A binder for this adenylate cyclase from Planctomycetia faces a problem of mixed chemistry. The site offers nonpolar side chains on strands and a helix, interspersed with charged groups and exposed backbone, so the binder must cover the former without stranding the latter. Every structure and outcome described here is computed, not measured.

The target sequence, possibly a single domain of the enzyme: MTAPAHWHSNIEIKARLRDLPAAREVAEAVMTSRLAEQWQRDTYFECRQGRLKLREINDEQAELIAYERADAGHSRASWYTITPIADPESFRAAMTSALGVRVTVEKQRAIYLYHNVRIHLDEVAELGSYLEFEAVLGEDIPPSQGHEQVAMLRQKFAISDEDVVAVSYADLLLEK

The starting minibinder, 64 residues long: MTKEQAENLIEEIEKFQDALADYVKQANTPERFERLKEFAELANELLDEVKENLREFIEEEEAR

Predicted starting complex, target first:
Amino acid sequence: MTAPAHWHSNIEIKARLRDLPAAREVAEAVMTSRLAEQWQRDTYFECRQGRLKLREINDEQAELIAYERADAGHSRASWYTITPIADPESFRAAMTSALGVRVTVEKQRAIYLYHNVRIHLDEVAELGSYLEFEAVLGEDIPPSQGHEQVAMLRQKFAISDEDVVAVSYADLLLEK
Amino acid sequence: MTKEQAENLIEEIEKFQDALADYVKQANTPERFERLKEFAELANELLDEVKENLREFIEEEEAR
């Protein structure tokens, strides 16, 4: 299949963190590499179906992103398109004026890699600290291996069931 | 915002709309095709509104 930008099957978990410095120490101990440290601002515009957002990354990059998730009951997959935006300030103003903003999510994200697993340590404005694992599956990495990797990392980070979060940051902000 | 900035934003929106059309064509079932097509139609309606506002701004700048 000639893919859209990137369509992958992932095993994913999101959890609240009680002690971000401790989680950072664990991440640095288990990582195979450190990918990035980024400030992100996701501006979600009003849209009755799907998601339309501008993601600004540091003062260096911005992207307009549209996506909708696949049906429940299958491996989770998203179809999306991404277009780089050269002037995010002007673009955000134009989009906001015409469409309105549903919610803005601002976060500082540290990105580590443990083989095929992305580890995100997030400080999310108004929400606090969170952790995400995204085990990327592929030809050499079956779902069972992804589940084992996430379970092992969850134990390393001491993530309890009570800390697991099933919704997005955008959803959490809208509930406030 | 300048006239040139507004013209560039319109161009970027049009590139996004082209990319969105390409991704709809890649749907792998008739049901997914219809769902993505509906989303793309909504997104394009919203983006067309943004482009219209930008064009009005450009016309106002040209009249100054």
């Amino acid at each position: 299949m000639t893919a859209p930008a990137h369509w992958h099957s992932n095993i994913e978990i999101k959890a609240r963190l009680r002690d971000l410095p401790a989680a950072r120490e664990v991440a640095e101990a288990v990582m195979t590499s450190r990918l990035a440290e980024q400030w992100q601002r996701d501006t979600y515009f009003e849209c009755r179906q799907g998601r339309l957002k501008l993601r600004e990354i540091n003062d260096e990059q911005a992207e307009l992103i549209a996506y909708e998730r696949a049906d429940a009951g299958h491996s989770r997959a998203s179809w999306y398109t991404i277009t780089p935006i050269a002037d995010p300030e002007s673009f955000r103003a134009a989009m906001t004026s015409a469409l309105g903003v549903r919610v803005t999510v601002e976060k500082q994200r540290a990105i580590y890699l443990y083989h095929n697993v992305r580890i995100h340590l997030d400080e999310v404005a108004e929400l606090g600290s969170y952790l995400e694992f995204e085990a990327v599956l592929g030809e050499d990495i079956p779902p069972s291996q992804g589940h084992e990797q996430v379970a092992m990392l969850r134990q390393k980070f001491a993530i309890s069931d009570e800390d697991v979060v099933a919704v997005s940051y955008a959803d959490l902000l809208l509930e406030k | 915002m300048t006239k040139e900035q507004a013209e560039n934003l319109i161009e970027e929106i049009e590139k996004f709309q082209d990319a969105l059309a390409d991704y709809v064509k890649q749907a792998n079932t008739p049901e997914r095709f219809e769902r993505l097509k509906e989303f793309a139609e909504l997104a394009n309606e919203l983006l067309d509104e943004v482009k219209e506002n930008l064009r009005e701004f450009i016309e106002e700048e040209e009249a100054r």

The binder engages through two helices. The first sets F16 against the target's strands, while the second lays F39, L42, L46 and V50 along strand, loop and helix. Each round is compared with the reference, the best design so far, and all mutations are in the binder.

## Round 1: Positions 9 and 12

The L9→I/E12→D variant is a keeper, predicted to bind far better, and becomes the reference. I9 still meets target S90 and F91, and D12 still touches target I85 and hydrogen-bonds to the A86 backbone. Binder Q5 adds a hydrogen bond to target S90. The shorter acid may hold its bond with less flexibility, but such similar contacts hardly explain so large a gain.

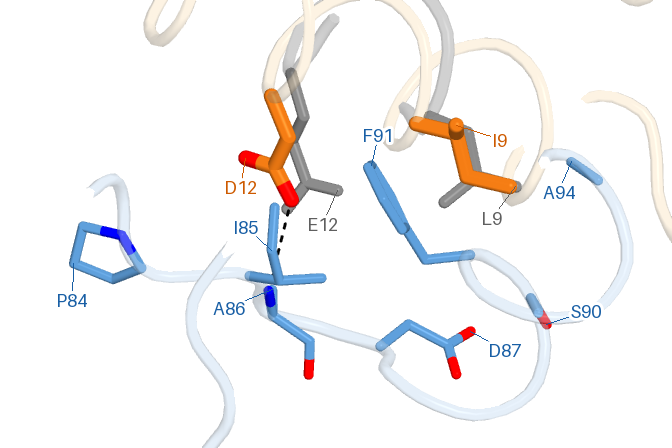
L9→I/E12→D beside target I85, A86, S90 and F91, with old side chains gray, new ones orange and target residues blue. In every panel, a dashed line is a polar contact in that particular model; a bond that most other predictions lack is treated as absent in the text.

## Round 2: Positions 19 and 39

With A19→M/F39→Y in place, predicted binding falls. M19 reaches target A5. Y39 hydrogen-bonds to the backbone of target R51 and Y67 but gives up the phenylalanine's contact with Q49, G50 and E68. The new bonds may not repay the lost packing.

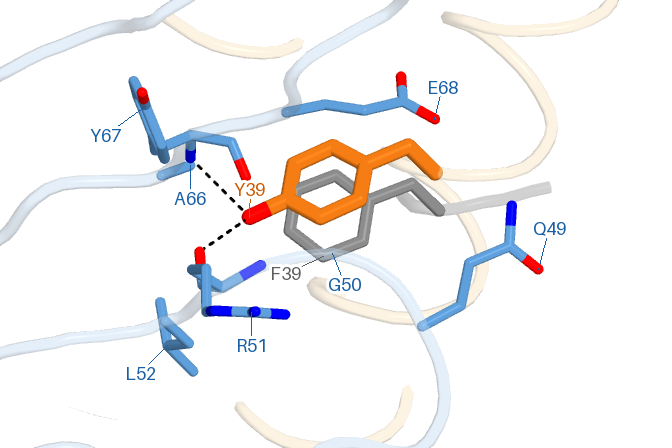
F39→Y among target Q49, G50, R51, A66 and Y67.

## Round 3: Positions 16 and 42

The binder bearing F16→Y/L42→Y falls far short of the reference in the prediction. Y16 loses target I65 and T81, while Y42 keeps its neighbors and adds a bond to the target R48 backbone. A hydroxyl beside target L52 and L64 is plausibly costly to bury.

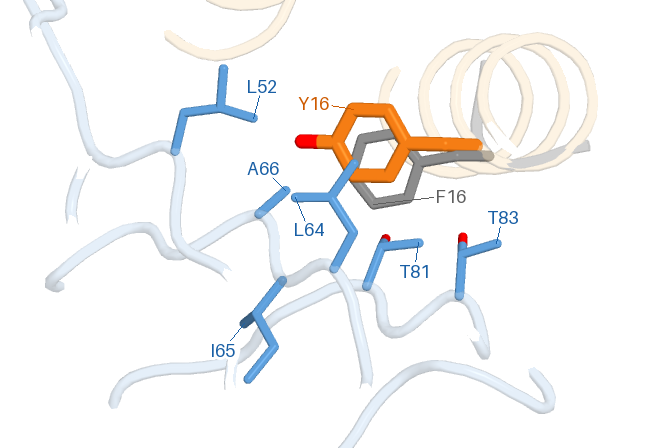
F16→Y with target L52, L64, I65, A66 and T81.

## Round 4: Positions 19 and 39

The A19→S/F39→L variant is dropped, with weaker predicted binding. S19, like the alanine, only grazes the target. L39 retains just E68 of the target patch that F39 covers, suggesting that leucine cannot replace the ring's broad face.

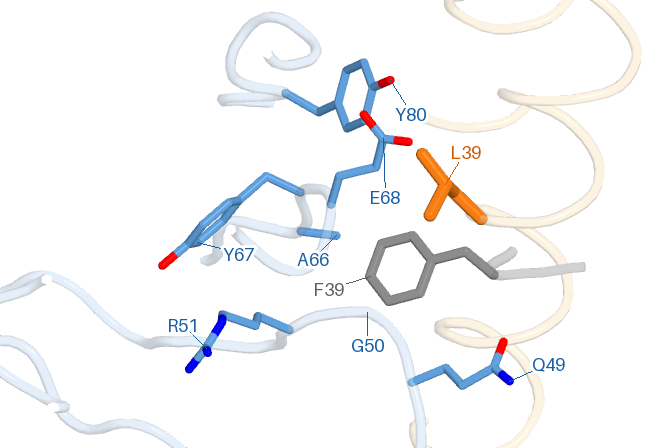
F39→L near target G50, A66, Y67 and E68.

## Round 5: Positions 5 and 13

With Q5→N/I13→V in place, modelled binding declines. Both side chains shrink by one carbon. N5 keeps the hydrogen bond to target D87 but not to S90, and V13 still touches target F91. On the second helix, binder L42 and V50 also lose some packing.

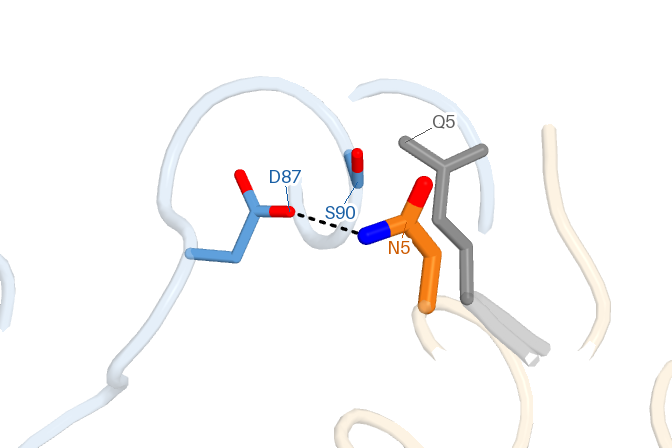
Q5→N beside target D87 and S90.

## Round 6: Positions 16 and 39

The binder bearing F16→Y/F39→K is predicted to do far worse than the reference. No reliable bound arrangement emerges, so new contacts cannot be read. Both phenylalanines gain polar groups, which probably suit their packing roles poorly.

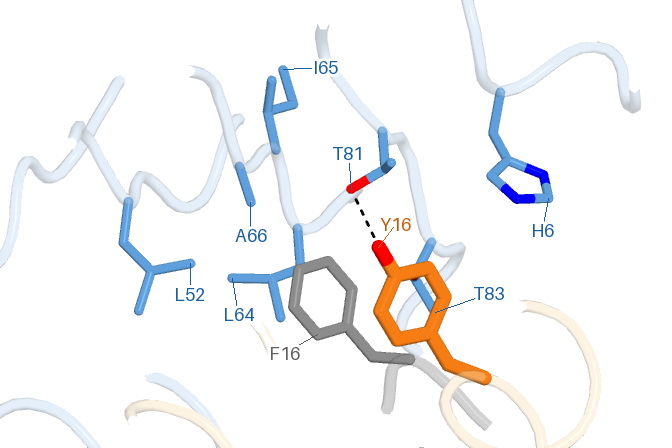
F16→Y with target L52, L64, A66 and T83.

## Round 7: Positions 19 and 39

The A19→I/F39→W variant is set aside, as it is expected to bind worse. I19 meets target T83, but W39 packs only against target Y67, and binder F16 loses target I65. Position 39 seems to depend on shape as well as aromatic character.

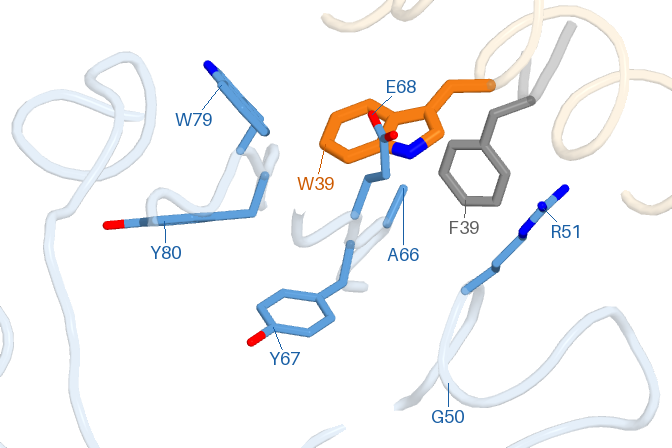
F39→W near target A66, Y67 and E68.

## Round 8: Positions 9 and 16

With I9→Y/F16→L in place, predicted binding drops sharply, and the binder's placement becomes uncertain. Tyrosine may crowd target S90 and F91, or leucine may underfill the space that F16 occupies.

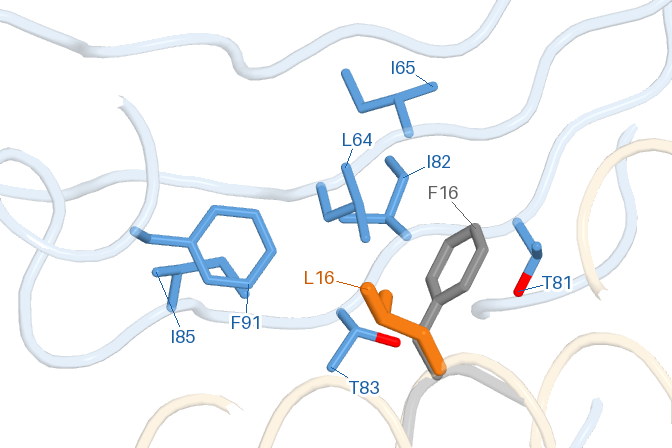
F16→L, overlaid on the earlier pose, near target L64, I65, T81 and T83.

## Round 9: Positions 5 and 35

The binder bearing Q5→R/R35→E is predicted to perform like the reference, which stays. R5 trades hydrogen bonds for a salt bridge with target D87, while E35 forfeits the salt bridge to target E68. The effects may cancel, or both may be small.

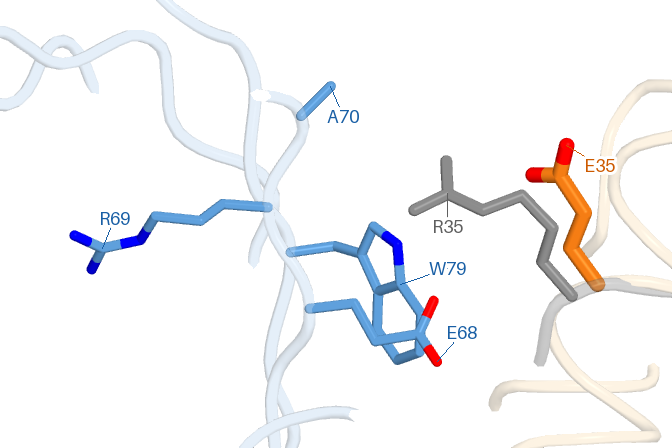
R35→E near target E68, R69 and W79.

## Round 10: Positions 23 and 49

The Y23→A/E49→R variant, predicted to bind better, becomes the reference. Y23 lies against target H6, W7, W79 and Y80, whereas A23 touches only W79. Binder L20 and F39 now reach target W79, and L36 reaches target W7, so removing bulk may let the helices settle. Position 49 remains marginal to target A98 and L99, though its charge reversal could contribute.

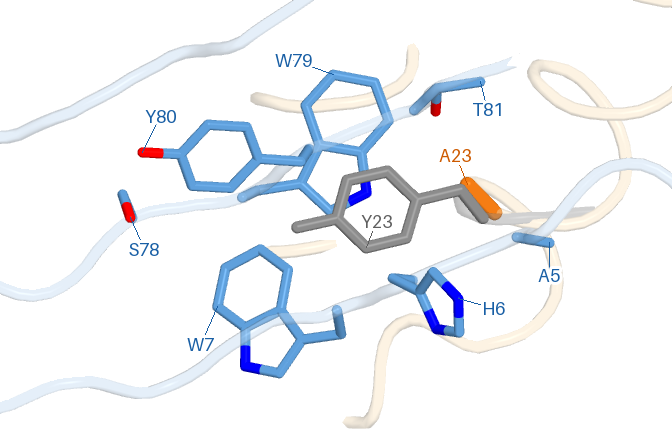
Y23→A among target H6, W7, W79 and Y80.

## Round 11: Positions 35 and 50

With R35→E/V50→M in place, computed binding weakens. E35 hydrogen-bonds to target W79 but sits near the like charge of target E68. M50 keeps target A94, M95 and A98 yet loses L99. Since E35 also appears in the neutral round 9, repulsion alone is a doubtful explanation.

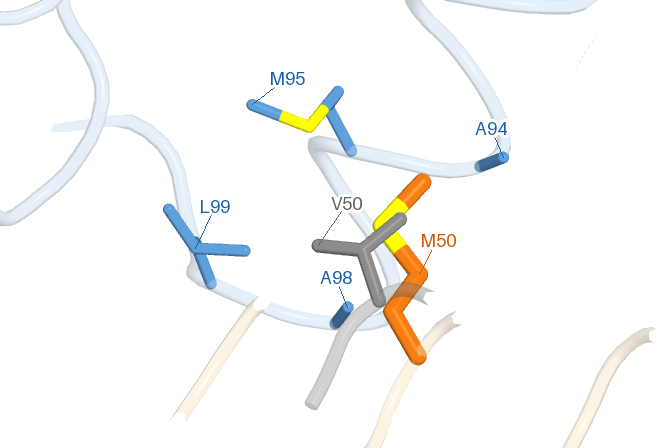
V50→M against target A94, M95, A98 and L99.

## Round 12: Positions 26 and 32

The binder bearing Q26→I/R32→V outperforms the reference in the prediction and replaces it. Where Q26 merely brushes target A5, I26 packs against target W7, H8, S9 and W79. Position 32 moves from target W7 to W79, and the binder's A19 backbone gains a hydrogen bond to target W7. Compact, branched hydrocarbons appear to suit these tryptophans.

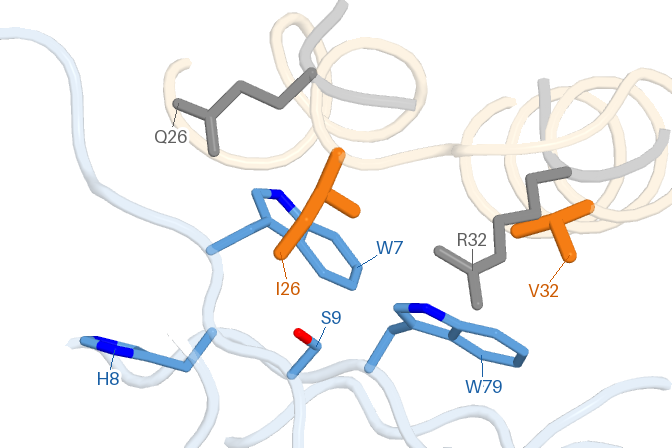
Q26→I/R32→V with target W7, H8, S9 and W79, the old binder overlaid on the new pose.

## Round 13: Positions 18 and 54

The D18→L/L54→Y variant is dropped, predicted to bind far worse. Position 18 has no persistent target contact either way, and Y54 touches target A94 as leucine does. Binder A19 loses target W7 and T81, but the mutated residues' own contacts do not explain the decline.

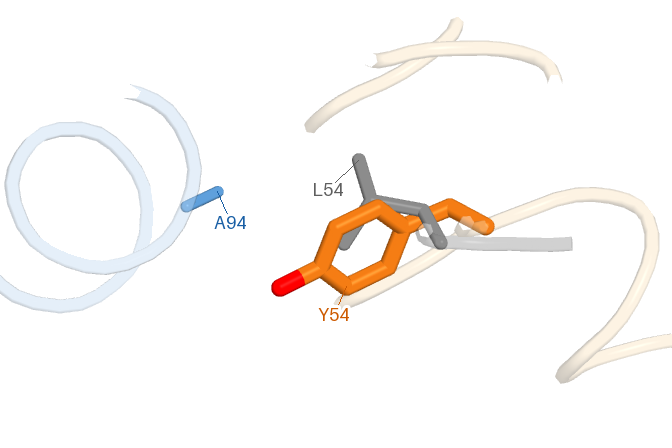
L54→Y beside target A94.

## Round 14: Positions 12 and 54

With D12→E/L54→Y in place, predicted binding falls steeply, and no dependable pose is found. E12 undoes part of round 1 beside target I85 and A86. Y54, shared with round 13, is also a suspect, so the longer acid cannot be singled out.

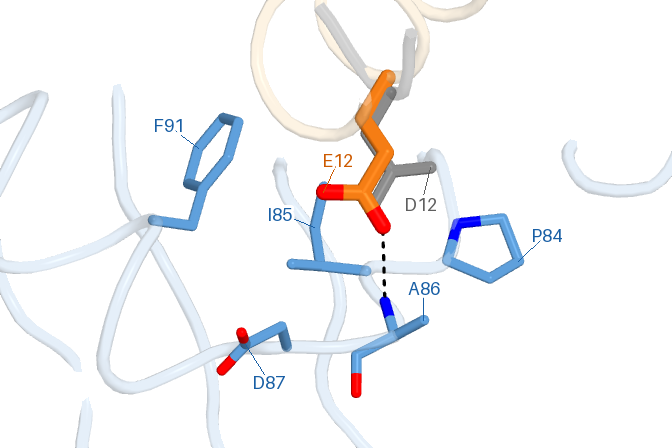
D12→E near target I85, A86 and D87.

## Round 15: Positions 20 and 26

The binder bearing L20→M/I26→Y is expected to underperform the reference. Position 20 stays in faint contact with the target. Y26 leaves the target's W7 and W79 for P4, and the A19 backbone bond disappears. The ring may not fit where isoleucine does.

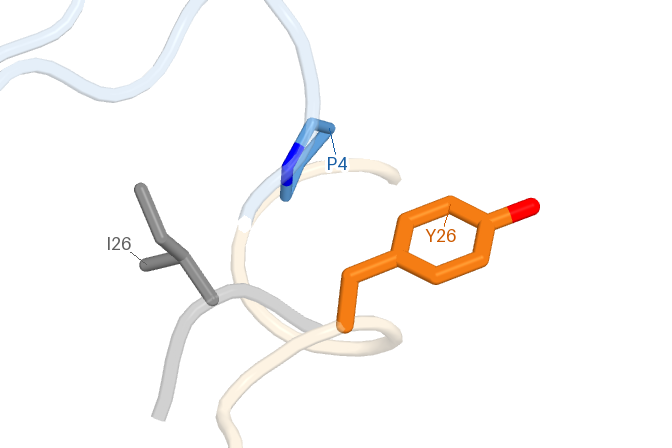
I26→Y near target P4, with the old binder overlaid on the new pose.

## Round 16: Positions 32 and 39

The V32→R/F39→E variant is discarded, with far weaker predicted binding. R32 still lies on target W79, but E39 only skims target G50, R51 and Y67. A carboxylate probably makes a poor substitute for a ring packed beside the acidic target E68.

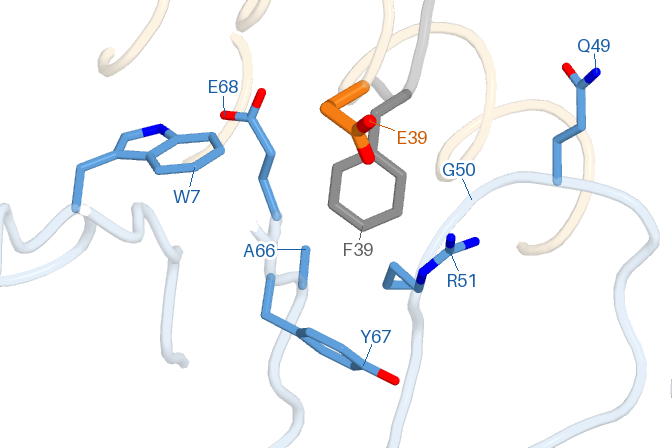
F39→E near target G50, R51, Y67 and E68.

## Round 17: Positions 12 and 18

With D12→I/D18→Y in place, modelled binding plunges, leaving no trustworthy pose. Isoleucine's side chain cannot hydrogen-bond to the target A86 backbone, a plausible cause. However, both mutations of the noncontacting D18 also accompany large losses.

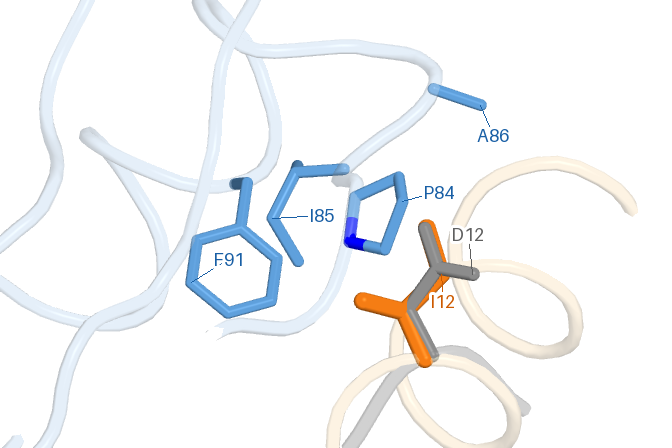
D12→I, overlaid on the earlier pose, near target I85, A86 and F91.

## Round 18: Positions 26 and 35

The binder bearing I26→Y/R35→Y trails the reference in the prediction. Y26 finds no lasting target contact. Y35 packs on target E68 but surrenders arginine's salt bridges to E68 and D71 and its bond to the R69 backbone. Either loss could matter.

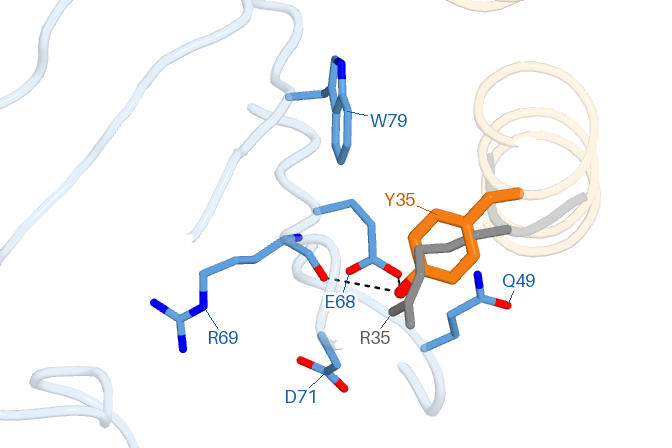
R35→Y near target Q49, E68, R69 and D71.

## What the target asks of a binder

The best design comes from round 12 and is predicted to bind far better than the start, with a confidently modelled interface. It carries L9→I/E12→D/Y23→A/Q26→I/R32→V/E49→R.

Its sequence: MTKEQAENIIEDIEKFQDALADAVKIANTPEVFERLKEFAELANELLDRVKENLREFIEEEEAR

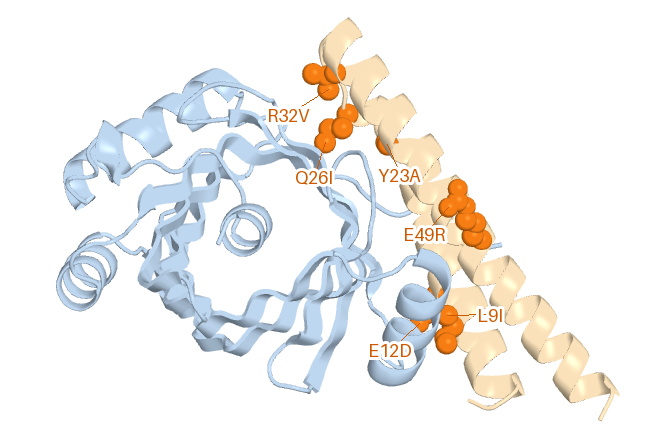
The final complex, with the target pale blue, the binder pale orange and side chains that differ from the start as orange spheres.

Because mutations come in pairs, individual preferences are inferences. The predictions favor phenylalanine at binder position 16, against target L52, L64 and A66, and at 39, across target G50, A66, Y67 and E68. Every variant replacing either fares worse, whether the substitute is smaller, larger or more polar.

Around target W7 and W79, they favor small or branched nonpolar residues: A19, A23, I26 and V32. Binder I9 and I13 cover target F91, while L42, L46, V50 and L54 extend the nonpolar contact from the target's C47 loop to its A94–L99 helix.

The favored polar groups have specific partners: D12 with the target A86 backbone, Q5 with target D87 and S90, and R35 with target E68 and D71, although the last two can be changed together without predicted loss in an earlier reference. The predictions argue against charge at 39, tyrosine at 16, 26 or 54 and, less clearly, replacing D18. Overall, they favor a close fit over added bulk.